# Tuning a minibinder against a Legionella CHAP domain protein

The target, a CHAP domain-containing protein from Legionella: MRSFLTLSVLSLVFLFPYSLNAATLAKSCSTACASPFGKKLGGSNGVIGYSNCNNECESEEWHKLIIGQQAYKTGMKWQCVEYARRWYIQRLGYTFASIDHAYEIWDLETANKVDSNLSVKWHKFTNGKTREKPRVNDLLIYNKKQGVHGHVSVVVKLSKGYIYVAEQNYANTTWENESYARKILLQRNPQGHYLLKDLGVIGWMRLA

The starting design, a 67-residue minibinder: QLTLEEQVLRIIERLLRYKGGRAIGYADYLKDDFKRNPELKEKFLEVVEKNPEIAKKIPEEVLEIIL

Structure prediction before any mutation:
Amino acid sequence: MRSFLTLSVLSLVFLFPYSLNAATLAKSCSTACASPFGKKLGGSNGVIGYSNCNNECESEEWHKLIIGQQAYKTGMKWQCVEYARRWYIQRLGYTFASIDHAYEIWDLETANKVDSNLSVKWHKFTNGKTREKPRVNDLLIYNKKQGVHGHVSVVVKLSKGYIYVAEQNYANTTWENESYARKILLQRNPQGHYLLKDLGVIGWMRLA
Amino acid sequence: QLTLEEQVLRIIERLLRYKGGRAIGYADYLKDDFKRNPELKEKFLEVVEKNPEIAKKIPEEVLEIIL
């Protein structure tokens, strides 16, 4: 009787860890949400965008992408950088070094092929100062005008004077088309240079 | 362009500023960065070794993850 009561108390403790897991998510990730943390917003080319609740959420919950028997660290759920890295790993087989702010991606010199030490350089194209048009898979990098950390999006489509991006932690709402998050006007200036008409765009970058 | 030393100084600044779970998460990712770039790891160790006053400000559990 005495030993069984002790085991019964331990069984109740196991039930409580389930509730404690729900309590580990930071307050900033469960209040004032544009949509619930972790809700599927849409998916582009098999890469799903998830809600970060709001732009202030810093979950400290770290994601691993499972491909077969391999696990790849992608970043904090569900930050813009996490989406960009997960896209590159899943679609291209490359990753990139840790950074603090999304705008710091512009400072990276190389990316690495997953499961190896092989590196490839980034080619970077400054907004409004290049004749090199954005392409699918380009990372679109934003400065602090887009937010204290900047922002990063992935170019997923070009059509009729627009580019279309997939991203996380921009609006945190279901994607209207489901297959892309938003579109951005692409213009050419009189010098033939490409200009993306969006606040704070530094430029776009791709693997060499 | 950032030199290896400049990259290390950014890493150290983050390690001195980050707290709690952010420090642990960053350290875990930095471990992978060092595996992919041994020259960066070696430069980090050199700077930390030559600056013991900075090294002792980095929590030991963070250094254990990185190394």

The site on the target includes a strand segment from Lys73 to Met76, nearby Trp62, and a loop stretch from Thr95 to Asp100. Acidic residues such as Glu58 and Glu109 lie around it. The binder faces this surface mainly with its first two helices.

All structures and binding effects here are computed, so they are informed guesses rather than measurements. Each variant makes one replacement in the baseline, the best design so far, and is compared with it.

## 1. Arg22 to Gln

The binder's Arg22, in helix 2, forms salt bridges with the target's Glu58 and Asp100. Is the binder improved by Arg22 to Gln?

It appears not; predicted binding worsens. The variant has no reliable docked position. Glutamine can hydrogen bond but carries no charge, so it probably cannot stand in for arginine between these acidic side chains.

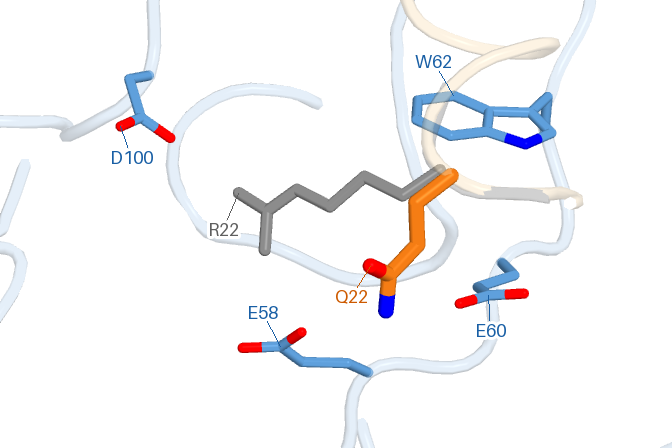
Arg22 to Gln, laid onto the baseline's pose near Glu58, Glu60, Trp62 and Asp100, with the old side chain gray, the new one orange and target residues blue. These views use one predicted model apiece and draw its polar contacts as dashes; the text counts only contacts that most of the models share.

## 2. Arg14 to Gln

Arg14, in binder helix 1, rests against the target's Ile99 and Asp100 and forms a salt bridge with Glu104. How does the Arg14 to Gln variant bind compared with the baseline?

It is predicted to bind more weakly. Its placement on the target becomes uncertain. A shorter, neutral side chain likely gives up both reach and attraction to this acidic patch.

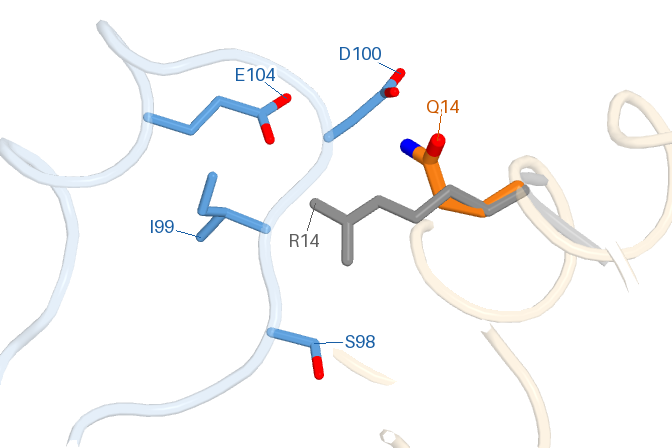
Arg14 to Gln, laid onto the baseline's pose, with the target's Ser98, Ile99, Asp100 and Glu104.

## 3. Arg17 to Tyr

Arg17, also in binder helix 1, makes a salt bridge with the target's Asp100. Is Arg17 to Tyr likely to harm binding?

Yes, it is predicted to be harmful. No dependable complex emerges. Tyrosine offers a hydroxyl but no positive charge, and the lost pairing with Asp100 is the probable cost.

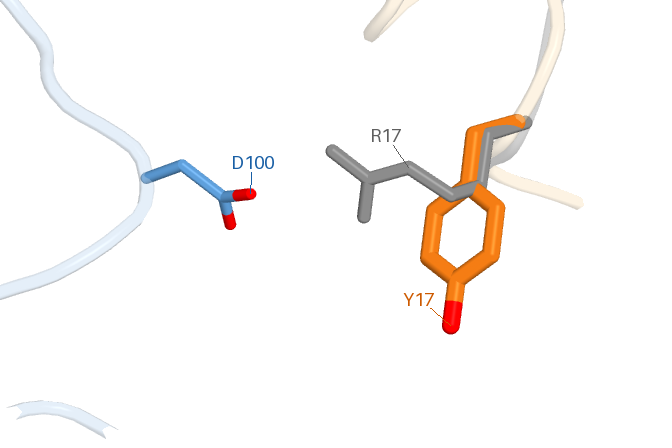
Arg17 to Tyr, laid onto the baseline's pose beside the target's Asp100.

## 4. Tyr29 to Trp

Tyr29, in binder helix 2, lies against the target's Trp62, Lys73, Thr74 and Gly75, and hydrogen bonds to the backbone of His63, Thr74 and Gly75. Does Tyr29 to Trp rate as helpful, harmful or neutral?

Harmful, by the prediction. The variant cannot be placed with confidence. Tryptophan's fused rings may be too broad to sit comfortably against this strand.

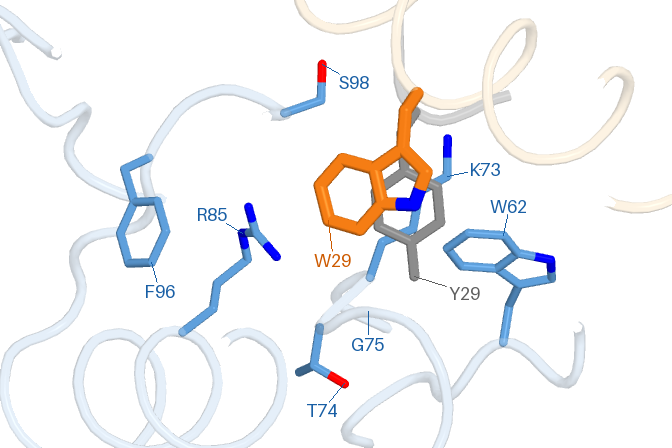
Tyr29 to Trp, with the target's Trp62, Lys73, Thr74, Gly75, Arg85 and Ser98.

## 5. Asp32 to Glu

Asp32, in binder helix 2, leans on the target's Lys73 and forms a salt bridge with it. How should the Asp32 to Glu variant rank against the baseline?

Below it in predicted binding. The binding geometry is left in doubt. Because the charge is unchanged, length is the likely problem: an extra methylene may put the carboxylate out of position for Lys73.

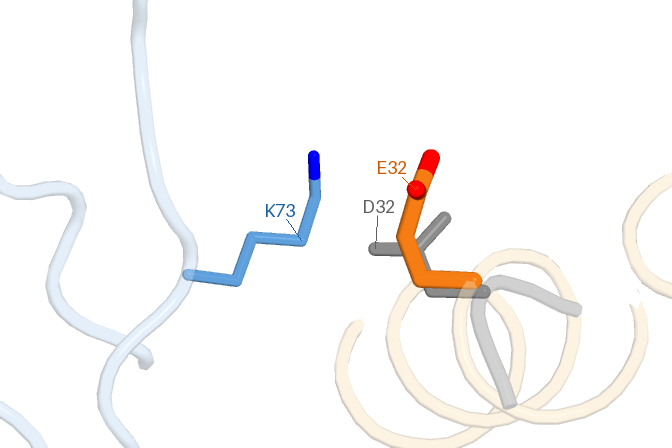
Asp32 to Glu beside the target's Lys73.

## 6. Gln1 to Met

Gln1, at the binder's N-terminus, only grazes the target's Glu109. Does Gln1 to Met help or hurt?

It is predicted to help, and the variant becomes the baseline. Met1 settles against Glu109. Its flexible, nonpolar chain may cover the carbon portion of the glutamate better than an amide does, although chain ends are mobile and this explanation is tentative.

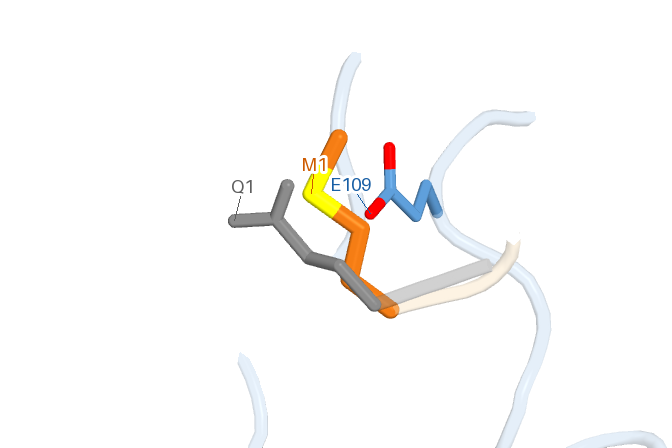
Gln1 to Met beside the target's Glu109.

## 7. Tyr26 to Phe

Tyr26, in binder helix 2, rests on the target's Ser98. Is the binder, now carrying Met1, improved by Tyr26 to Phe?

It appears not; computed binding worsens. The variant finds no convincing position on the target. Only a hydroxyl is removed, and it makes no evident hydrogen bond to the target, so the contacts do not explain the loss.

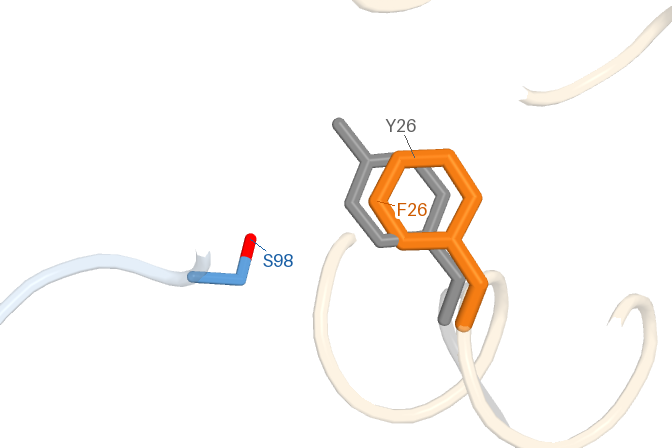
Tyr26 to Phe beside the target's Ser98.

## 8. Tyr29 to Phe

The binder's Tyr29 still packs on the target's Trp62 and Lys73 to Gly75, and hydrogen bonds to the nearby backbone. How does the Tyr29 to Phe variant bind compared with the baseline?

It is predicted to bind more tightly, and Phe29 is carried forward. The hydrogen bonds disappear, but the ring keeps its packing partners and adds the target's Arg85 and Ser98. Given the result with tryptophan, a compact ring seems to fit best, and that fit may be worth more than the hydroxyl's bonds.

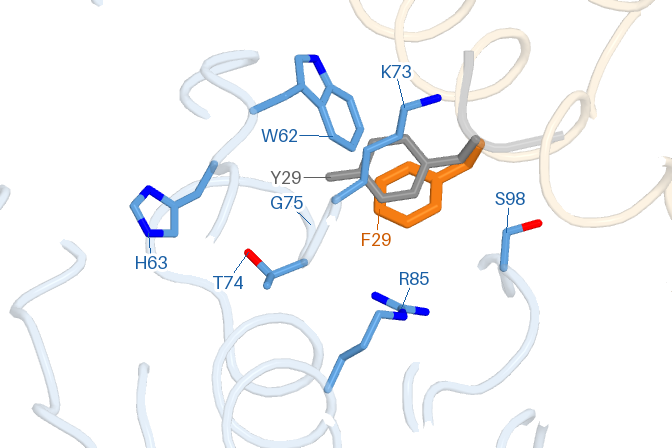
Tyr29 to Phe, with the target's Trp62, His63, Lys73, Thr74, Gly75, Arg85 and Ser98.

## 9. Arg36 to Tyr

In the current baseline, Arg36 of helix 2 touches the target's Asn112 and has no salt bridge across the interface. Is Arg36 to Tyr likely to harm binding?

No, it is predicted to be beneficial, and Tyr36 joins the baseline. The ring lies against the target's Thr95, Asn112 and Val114, while the binder's Phe29 loses contact with Trp62. This uncharged patch probably gains more from a broad aromatic face than from an unpaired charge.

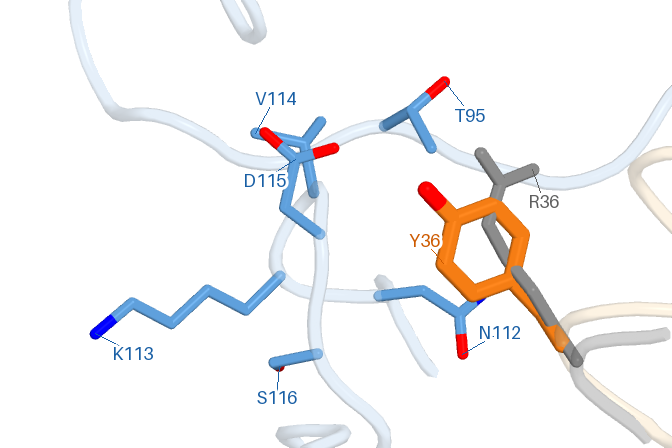
Arg36 to Tyr, with the target's Thr95 and residues Asn112 to Ser116.

## 10. Asp33 to Asn

Asp33, in binder helix 2, packs on the target's Ala97 and Ser98 and hydrogen bonds to both the backbone and side chain of Ser98. Would you rate Asp33 to Asn as helpful, harmful or neutral?

The prediction rates it harmful. Asn33 keeps the packing and bonds to the backbone of the target's Phe96 and Ser98, but loses the serine side-chain bond, and the binder shifts. Its Leu2 gains contacts with the target's Glu104 and Asp107. However, Arg14 loses its salt bridge with Glu104, and Arg17 and Tyr18 lose their polar links to Asp100. Exchanging an acceptor oxygen for a donor group plausibly changes the local bonding enough to pull helix 1 out of alignment.

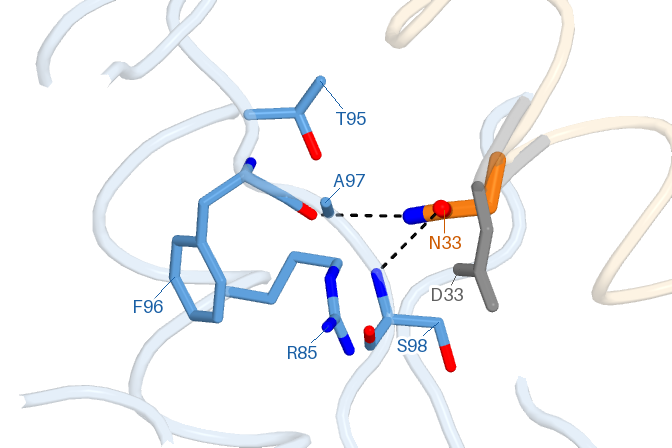
Asp33 to Asn, with the old binder laid onto the new pose near the target's Arg85, Thr95, Phe96, Ala97 and Ser98.

## 11. Tyr26 to Phe

Tyr26 still rests on the target's Ser98, but the binder now also carries Phe29 and Tyr36. How should the Tyr26 to Phe variant rank against this baseline?

Above it in predicted binding, so Phe26 is kept. The ring only brushes the target's Trp62 and Ser98. Meanwhile, the binder's Arg14 trades its Glu104 salt bridge for hydrogen bonds to Ser98 and the Ile99 backbone, so the benefit may be indirect. The same replacement fares worse in variant 7, which suggests that its effect depends on Phe29, Tyr36 or both.

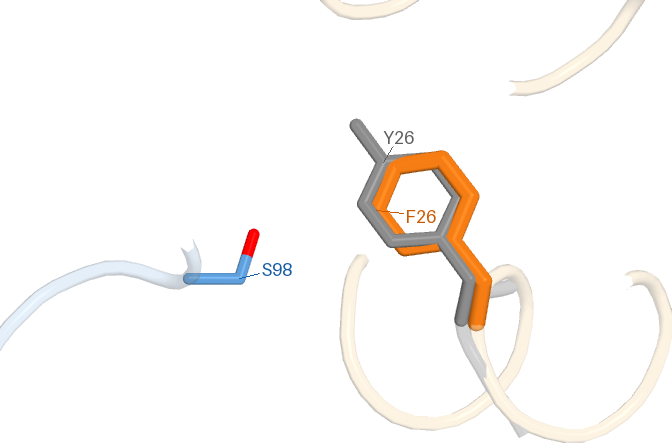
Tyr26 to Phe next to the target's Ser98.

## 12. Phe26 to Trp

The binder's Phe26 makes only glancing contact with the target's Trp62 and Ser98. Does Phe26 to Trp help or hurt?

It is expected to hurt. Trp26 packs more fully on both residues, and the binder's Phe29 gains contact with the target's Trp62, Thr74 and Gly75. The binder's Glu13 also moves away from the like-charged Asp100. Yet Arg14 loses its hydrogen bond to the target's Ile99 backbone, suggesting that the larger ring disturbs a polar contact worth more than these gains.

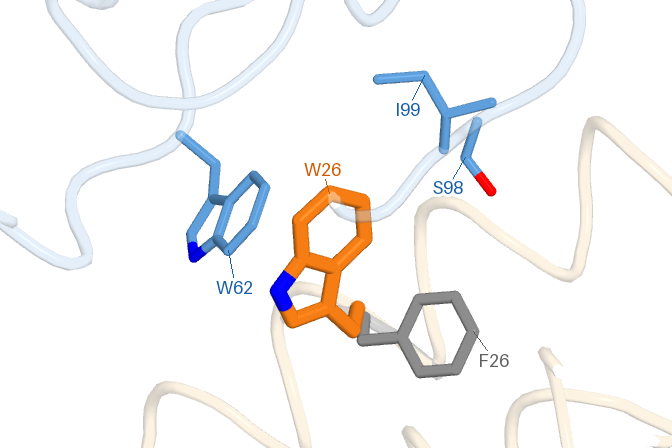
Phe26 to Trp, with the target's Trp62, Ser98 and Ile99.

## 13. Arg14 to Tyr

The binder's Arg14 now hydrogen bonds to the target's Ser98 and Ile99 backbone, and packs on Ile99 and Asp100. Is the binder improved by Arg14 to Tyr?

It appears not; predicted binding worsens greatly. Tyr14 touches Asp100 and hydrogen bonds to the target's Glu104, but the links to Ser98 and Ile99 are gone. Elsewhere, the binder's Phe29 gains contact with Thr74 and its Glu13 moves away from Asp100, without making up the loss. As with glutamine, the likely shortfall is arginine's combination of positive charge, reach and hydrogen bond donors.

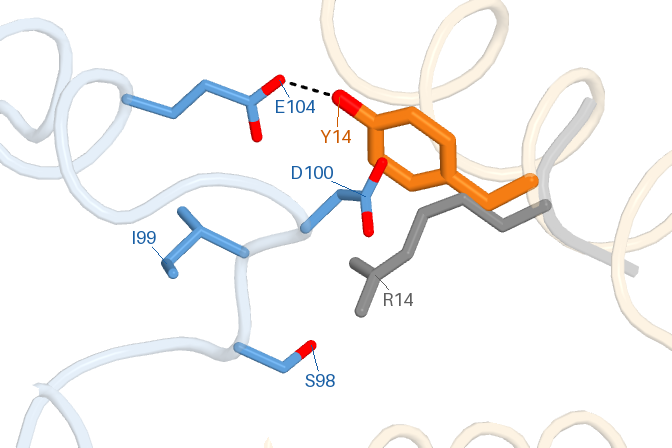
Arg14 to Tyr, with the target's Ser98, Ile99, Asp100 and Glu104.

## 14. Phe29 to Trp

The binder's Phe29 now sits against the target's Lys73, Arg85 and Ser98. How does the Phe29 to Trp variant bind compared with the baseline?

It is modelled as binding more weakly. Trp29 keeps those partners and adds Trp62, Thr74 and Gly75, so the contacts alone do not explain the decline. Tryptophan also loses to tyrosine here, which points to a ring too bulky for the space.

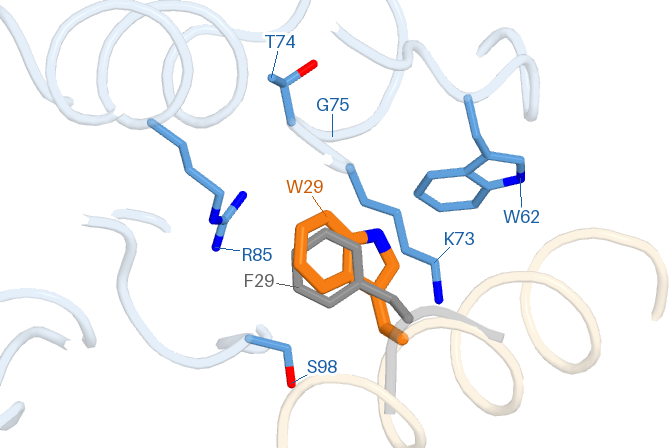
Phe29 to Trp, with the target's Trp62, Lys73, Thr74, Gly75, Arg85 and Ser98.

## 15. Asp33 to Arg

The binder's Asp33 remains against the target's Ala97 and Ser98, hydrogen bonded to the serine's backbone and side chain. Is Asp33 to Arg likely to harm binding?

Yes, the predicted harm is large. The variant has no trustworthy bound arrangement. Arginine is long, positive and a hydrogen bond donor, whereas this spot, judging also from asparagine, seems to need a short carboxylate acceptor.

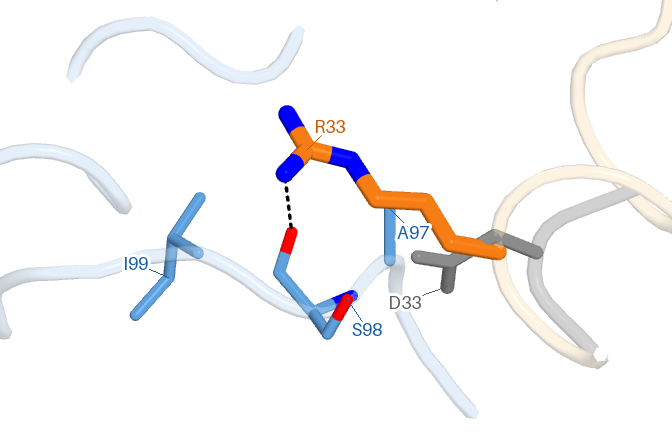
Asp33 to Arg, with the target's Ala97, Ser98 and Ile99.

## The best design

Variant 11 is the best overall, combining Gln1 to Met, Tyr26 to Phe, Tyr29 to Phe and Arg36 to Tyr. It ranks far above the starting design in predicted binding, and its interface is modelled with confidence.

Its sequence: MLTLEEQVLRIIERLLRYKGGRAIGFADFLKDDFKYNPELKEKFLEVVEKNPEIAKKIPEEVLEIIL

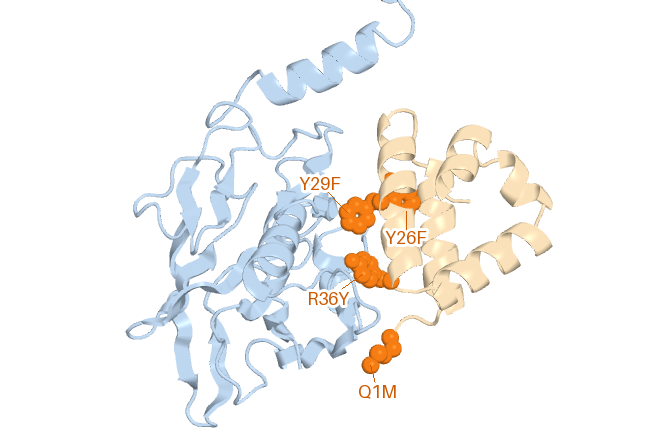
The final complex, with the target pale blue, the binder pale orange and side chains that differ from the start as orange spheres.

## What this target wants from a binder

The predictions favor positive charge facing the target's acidic patch. Binder Arg14 bonds to the loop at Ser98 and Ile99, Arg17 pairs with Asp100, and Arg22 pairs with Glu58. They also favor short acidic side chains in helix 2, with Asp32 meeting the target's Lys73 and Asp33 holding Ser98. Binder Tyr18 and Asp28 bond to Asp100 and Lys73 respectively, though neither is varied here.

For packing, the predictions favor Phe29 against the target's Lys73, Arg85 and Ser98, Tyr36 over Thr95, Asn112 and Val114, and Met1 against Glu109. Phe26 is favored only in the design that already has Phe29 and Tyr36.

They argue against neutral replacements for the arginines at 14, 17 and 22, glutamate at 32, and asparagine or arginine at 33. Tryptophan at 26 or 29 is also disfavored, even when it touches more of the target.